Target, an HNH endonuclease from Chlorobiaceae (possibly a single domain of it): MAYYRVGDPIVYHKPKSSTSPGPRAKDIYPLANGEHYHYVVDKFWKVTSVNNDGTIEVVTRTGKKHKLPVNDPNISKAHPLKQFLNRKRFPN

Starting binder, a 122-residue nanobody: QVQLVETGGGLVQAGGSLRLSCAASGNILSSFNNGWYRQAPGKQRELVAAIFTNGNTHYADSVQGRFTISRDNAKNAVYLQMNSLTPEDTAVYFCNAWPPGFSPFSERGMYWGQGTQVTVSS

Here is the predicted structure of the unmutated complex.
């Protein structure tokens, strides 16, 4: 069971599908039904609330907010080195 | 982008049946493998059933012969028929989608639903 505190930096491993993956896309896989690709983009978010219903709230670099279950398999905690290397990608 | 929504959970007596549905937004399920997973309180999420893009299926030993996964590409939906339910099947059930060539046990980059509760009373 994962435990979070307000202010915790997280990495969200966001699945995407599009015709033109951007430069930050990883794990790019061509889909069978056209010229679409599946890929993953790492998003760097910060916990703003830990709720009693088993969810957390996070904020993106651009200020958007999301509510996530604490057991979402796409969440990982940012290791200290990853935090440092990506420090400009986190919200202030 | 792709969102997955599970329905069909609920309370059922032991020996009963339920059918779970997983509806996707966006017309991409036919390009993905799909799975049903479950997580009971205090336990890790486990794969219950998978249906691959080629139509082959896989089941956990604990559900083999009782559960059936199916997919309807025209409706962009995946189903889990659960028969002969026991209290040990009580869990939150999640559907997912992942691309061919990736492990169903990867913890990252898959599309996940938010889950539907199944409770089996004795």
């Amino acid at each position: 069971m994962a435990y979070y505190r307000v202010g915790d930096p997280i990495v969200y491993h966001k699945p995407k599908s599009s015709t033109s993956p951007g430069p930050r896309a990883k794990d790019i896989y061509p889909l069978a039904n056209g010229e679409h690709y599946h890929y993953v983009v790492d998003k760097f978010w910060k916990v703003t609330s830990v709720n009693n219903d088993g969810t957390i709230e996070v904020v993106t670099r651009t200020g958007k907010k999301h509510k996530l279950p604490v057991n979402d398999p796409n969440i990982s905690k940012a290791h200290p080195l990853k935090q440092f290397l990506n420090r400009k990608r986190f919200p202030n | 982008q792709v969102q997955l929504v599970e329905t069909g959970g609920g309370l059922v007596q032991a020996g009963g049946s339920l059918r779970l549905s997983c509806a996707a937004s966006g017309n991409i399920l036919s390009s993905f493998n799909n799975g049903w997973y479950r997580q009971a309180p205090g336990k890790q999420r486990e794969l219950v059933a998978a249906i691959f893009t080629n139509g082959n299926t896989h089941y956990a030993d604990s559900v083999q012969g009782r559960f059936t996964i199916s997919r309807d590409n025209a409706k962009n939906a995946v189903y889990l028929q659960m028969n002969s339910l026991t209290p040990e099947d009580t869990a939150v059930y999640f559907c997912n989608a992942w691309p061919p060539g990736f492990s169903p046990f990867s913890e990252r980059g898959m599309y996940w639903g938010q889950g539907t509760q199944v409770t089996v009373s004795s």

The site combines target strand residues, including His13, Pro15 to Ser17 and His38, with loop residues around Tyr29, Leu31 and Asn71 to Asn74. The nanobody meets it mainly through CDR3, with further contacts from CDR1 and from framework residues Gln39, Arg45 and Trp112. Numbering is sequential along each chain and follows no antibody scheme. All structures and binding effects described here come from computation, not experiment. Each mutant is built on and compared with the baseline, the best design up to that point.

The first mutant combines E107L and M110F in CDR3. Glu107 only grazes target Pro73 and Asn74, while Met110 hydrogen-bonds to Asn74 through its backbone. The pair is predicted to improve binding greatly and becomes the baseline. Leu107 and Phe110 make the same contacts as their predecessors, so these do not explain the gain, and neither substitution can be credited alone.

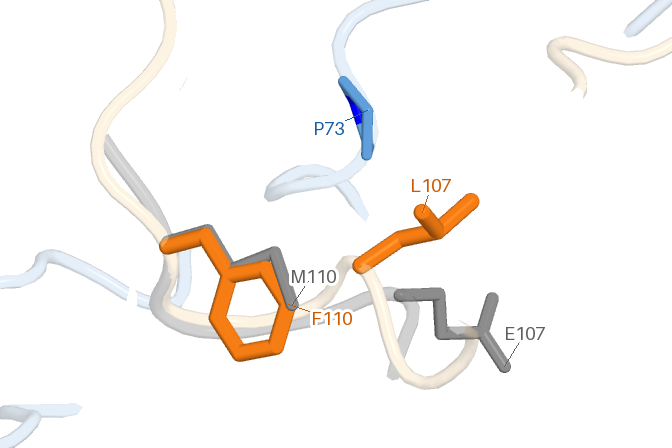
E107L and M110F near target Pro73, with old side chains in gray, new ones in orange and target residues in blue. These views use one predicted model apiece and draw its polar contacts as dashes; only those that persist from model to model count as bonds in the text.

F32W enlarges a CDR1 residue that packs against target Leu31 and His38. The result is a large predicted loss. Trp32 reaches the same partners, but binder Ser31 loses target Leu31 and binder Tyr111 loses target Lys16, suggesting that the bigger ring displaces its neighbors.

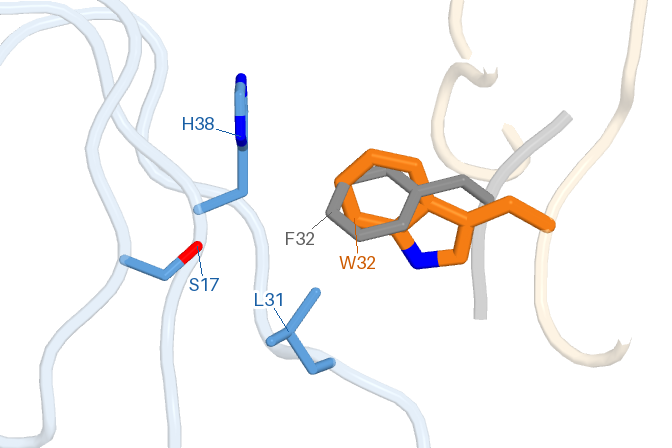
F32W with target Ser17, Leu31 and His38.

P100Y replaces a CDR3 proline that rests on target Tyr29. This mutant ranks lower. Tyr100 keeps that packing and adds a backbone hydrogen bond to Tyr29, and binder Gly109 picks up one to target His38. However, binder Pro99 leaves Tyr29 and binder Phe102 leaves target Asp27. The proline may help hold the loop in shape.

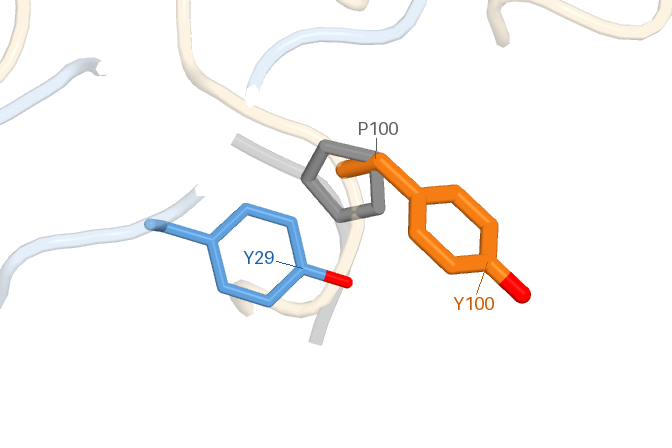
P100Y beside target Tyr29.

P100V changes the same proline, together with R108Q at a CDR3 residue lying against target His13. The combination is predicted to impair binding. Both new residues keep their partners and Val100 adds a backbone hydrogen bond to Tyr29, but binder Tyr111 loses its bond to the target Lys16 backbone. A cost for removing proline again fits, although Gln108 could share the blame.

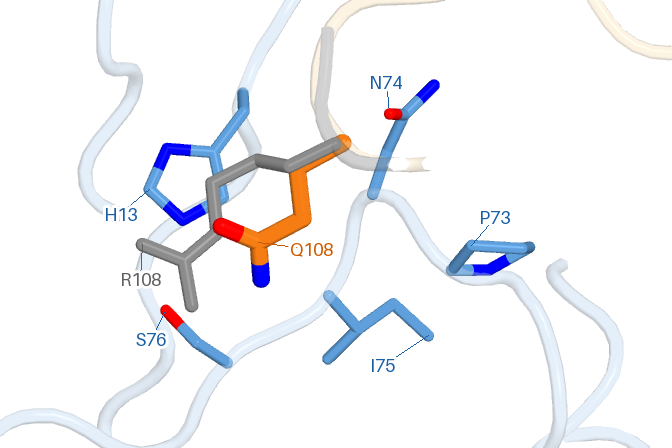
R108Q with target His13 and Pro73 to Ser76.

Y111D puts a short acidic side chain in CDR3, where Tyr111 packs against target Pro15, Lys16 and His38 and hydrogen-bonds to Ser17 and the backbones of Lys16 and Ser17. By the score it is far inferior. No reliable binding pose emerges, probably because aspartate has neither the ring's surface nor its reach.

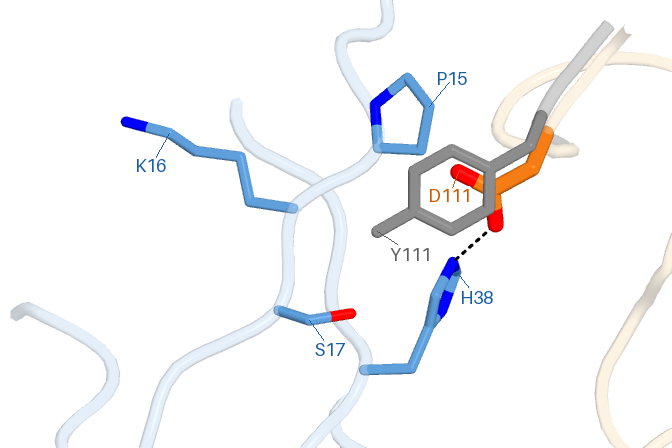
Y111D with target Pro15, Lys16, Ser17 and His38.

Y111Q offers the same target residues a longer, neutral side chain capable of hydrogen bonding. It is predicted to be very harmful. The complex again cannot be modelled with confidence, so the aspartate's charge is unlikely to be the whole explanation.

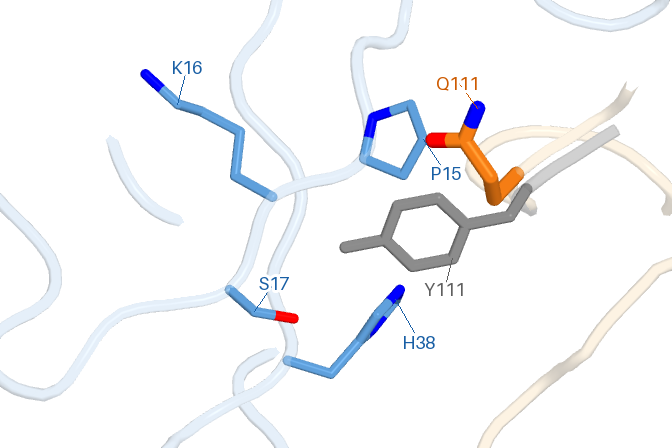
Y111Q with target Pro15, Lys16, Ser17 and His38.

R108Y with Y111D places a tyrosine at the position touching target His13 while removing the one at target Pro15 to Ser17. The mutant ranks much lower and has no dependable pose. Y111D does this by itself, so little is learned about Tyr108 except that it does not compensate.

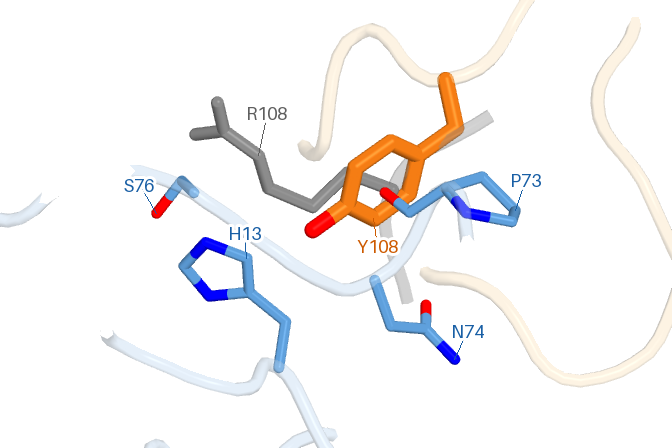
R108Y with target His13, Pro73, Asn74 and Ser76.

Y111S keeps a hydroxyl but removes the ring that contacts target Pro15, Lys16 and His38. A large loss is predicted, with the binder's placement uncertain. A hydroxyl so close to the backbone presumably cannot stand in for one at the tip of a ring.

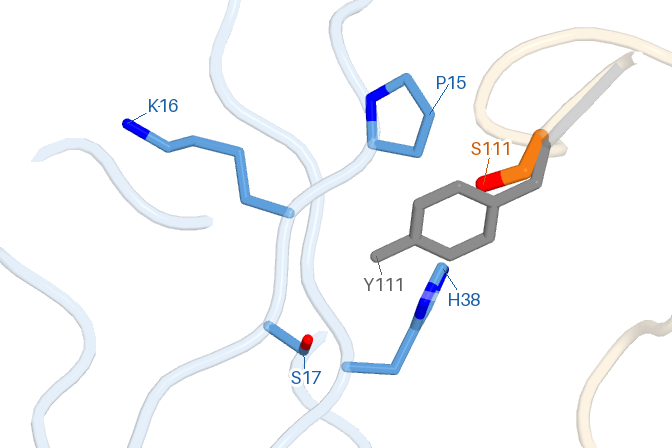
Y111S with target Pro15, Lys16, Ser17 and His38.

F32V shrinks the CDR1 side chain that meets target Leu31 and His38. It is inferior by the score. Val32 only brushes Leu31 and no longer reaches His38. Taken with F32W, this suggests a space that phenylalanine fits better than a larger or smaller residue.

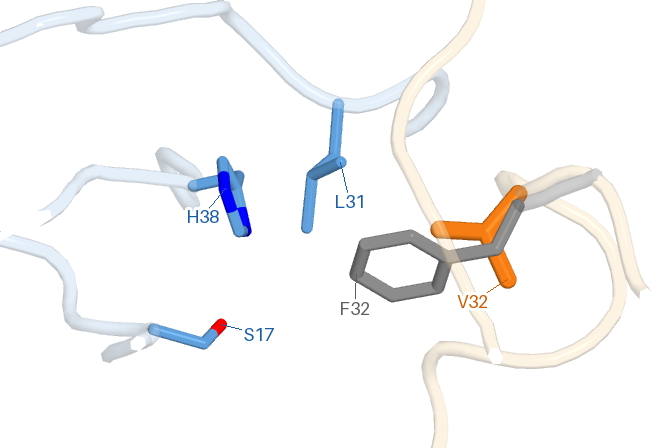
F32V with target Ser17, Leu31 and His38.

Y111T presents a hydroxyl and a methyl group in place of the tyrosine at target Pro15 to Ser17 and His38. It is predicted to impair binding severely. No convincing pose is found, and the added methyl appears to be no substitute for aromatic packing.

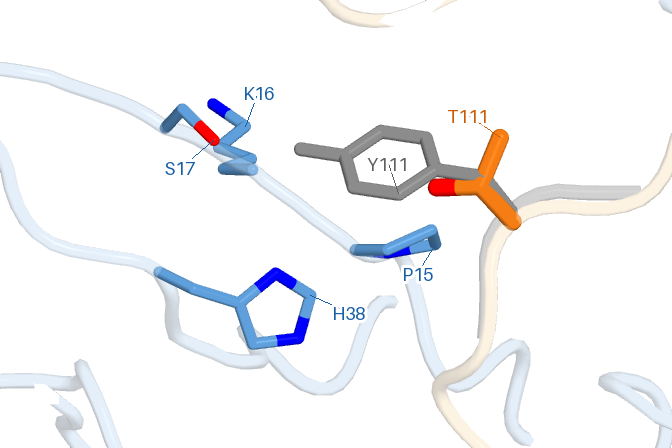
Y111T with target Pro15, Lys16, Ser17 and His38.

S31W introduces a large aromatic group in CDR1, where Ser31 touches only target Leu31. The substitution is predicted to be helpful and is carried forward. Trp31 covers target Leu31, Asn33 and His36, and this wider packing is the likely source of the gain. Elsewhere, the binder Gly109 backbone gains a hydrogen bond to target His38, while binder Tyr111 gives up its bond to the target Lys16 backbone.

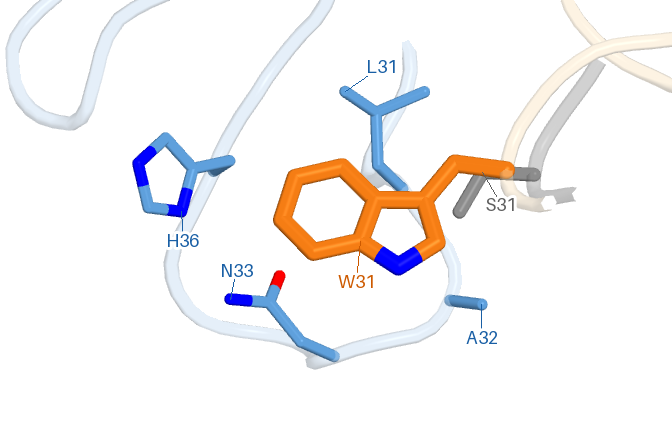
S31W with target Leu31, Ala32, Asn33 and His36.

T53V swaps a hydroxyl for a methyl at a CDR2 position with no consistent target contact. It is predicted to be harmless but no improvement, and the baseline keeps threonine. Val53 likewise makes no lasting contact, which fits the neutral result.

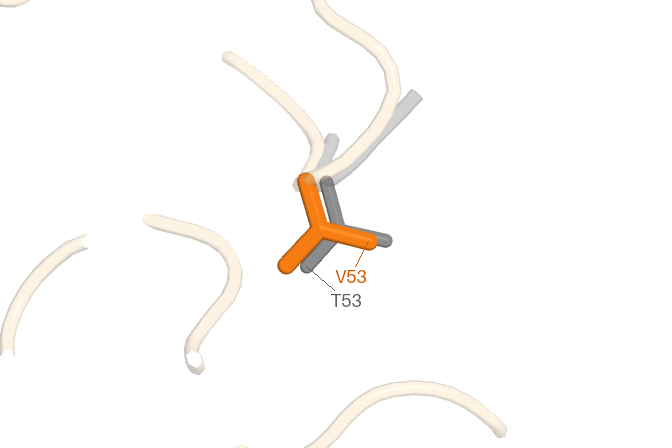
T53V, with no target residue close enough to be drawn.

F110R puts a positive charge at the CDR3 position whose backbone hydrogen-bonds to target Asn74. The mutant ranks far lower and yields no trustworthy pose. A backbone contact alone does not account for this. The hydrophobic side chain may support the loop's conformation in a way arginine cannot.

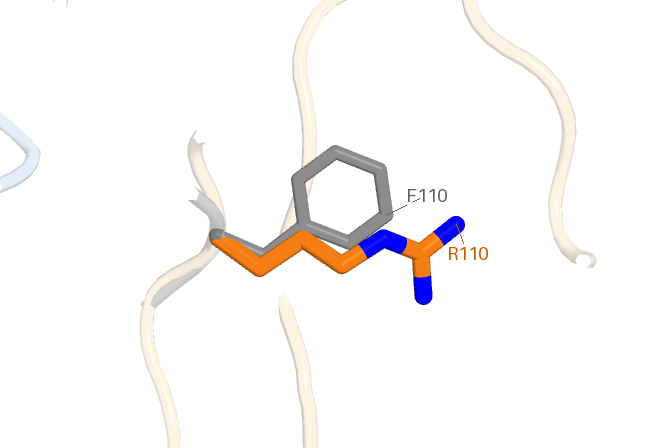
F110R laid onto the baseline pose, with no target residue close enough to be drawn.

L107N gives a polar side chain to a residue that, in the current baseline, packs against target Pro73. This is a predicted loss. Asn107 still touches Pro73 and binder Tyr111 recovers its bond to the target Lys16 backbone, but binder Trp31 loses target Asn33 and binder Gly109 loses its bond to target His38. Leucine probably suits the nonpolar proline ring better.

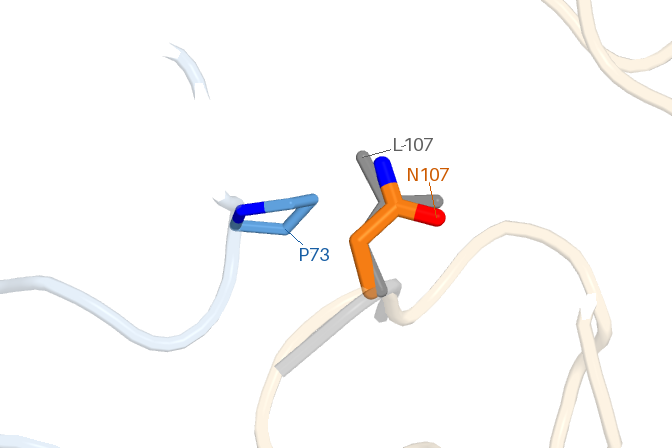
L107N beside target Pro73.

F102A trims a CDR3 ring that lies against target Asp27 and Tyr29. The mutant is superior by the score and becomes the baseline. Ala102 keeps only Tyr29, but binder Trp31 forms a backbone-to-backbone hydrogen bond with target Ala32, binder Thr53 packs on that alanine, and binder Pro100 reaches target Leu31. Removing bulk seems to let the binder settle closer to this target loop.

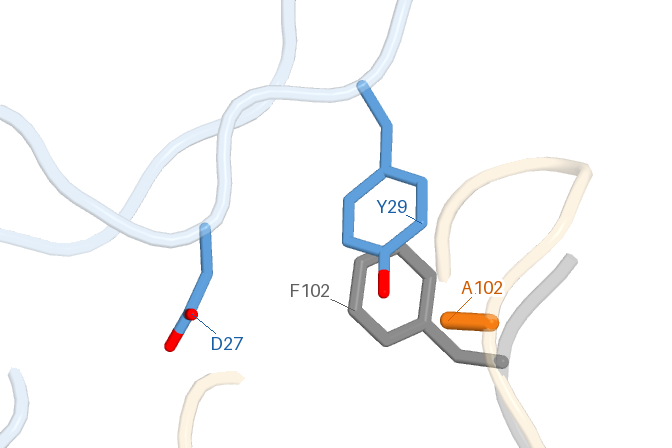
F102A with target Asp27 and Tyr29.

G109R and Y111S alter both the glycine whose backbone hydrogen-bonds to target His38 and Asn74 and the tyrosine at target Pro15 to Ser17 and His38. Together they are predicted to be very harmful, leaving the pose unresolved. Y111S alone had the same effect on an earlier baseline, so the role of Arg109 cannot be separated.

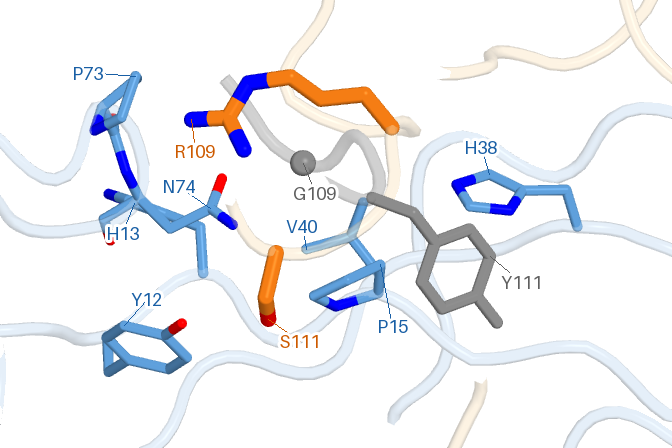
G109R and Y111S laid onto the baseline pose, with target residues including His13, Pro15, His38 and Asn74.

A102W with F110G adds bulk at the position touching target Tyr29 and removes the side chain from the one bonded to target Asn74. The predicted loss is large. Trp102 contacts target Asp27, Tyr29 and His38, Gly110 keeps the backbone bond, and binder Arg45 gains a hydrogen bond to target Asn71, so added contacts do not ensure a higher rank. Crowding at 102 or lost loop support at 110 could be responsible.

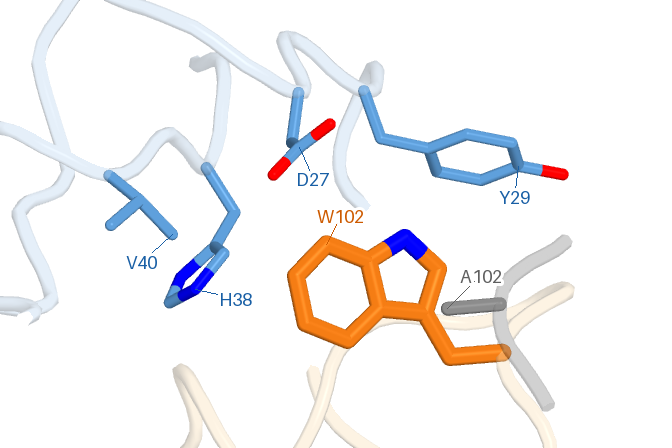
A102W with target Asp27, Tyr29, His38 and Val40.

The best design carries S31W, F102A, E107L and M110F. It ranks far higher than the starting nanobody, and its interface is predicted with confidence.

Its sequence: QVQLVETGGGLVQAGGSLRLSCAASGNILSWFNNGWYRQAPGKQRELVAAIFTNGNTHYADSVQGRFTISRDNAKNAVYLQMNSLTPEDTAVYFCNAWPPGASPFSLRGFYWGQGTQVTVSS

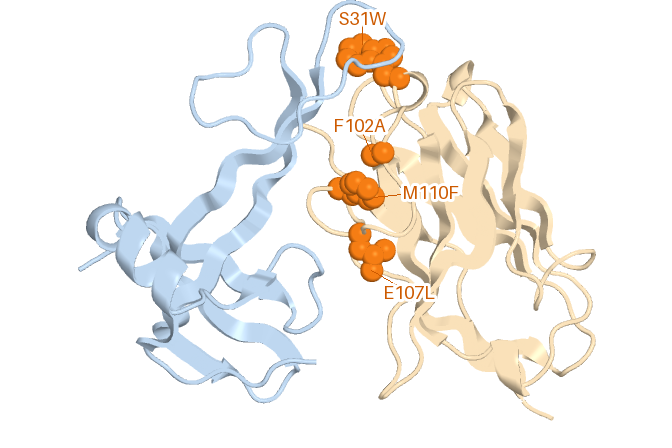
The final complex, with the target in pale blue, the binder in pale orange and side chains that differ from the start as orange spheres.

For this target, the predictions favor a tyrosine at binder position 111, packed against target Pro15, Lys16 and His38 and hydrogen-bonded to Ser17. Every polar or charged replacement tried ranks far lower, though other aromatics are untested. In CDR1, they favor tryptophan at 31 across target Leu31, Asn33 and His36, and phenylalanine at 32 against Leu31 and His38. In CDR3, they favor proline at 100, a small residue at 102 beside target Tyr29, and hydrophobic residues at 107 and 110, with the backbone at 109 and 110 bonding to target His38 and Asn74. Binder Gln39, Arg45 and Trp112 hold target Asn71 and Pro73, and binder Pro99 rests on target Tyr29 and His38, but none of these is varied. The changes to avoid, by these predictions, are losing the ring at 111, resizing 32, replacing the proline at 100, restoring bulk at 102, and placing asparagine at 107 or arginine at 110.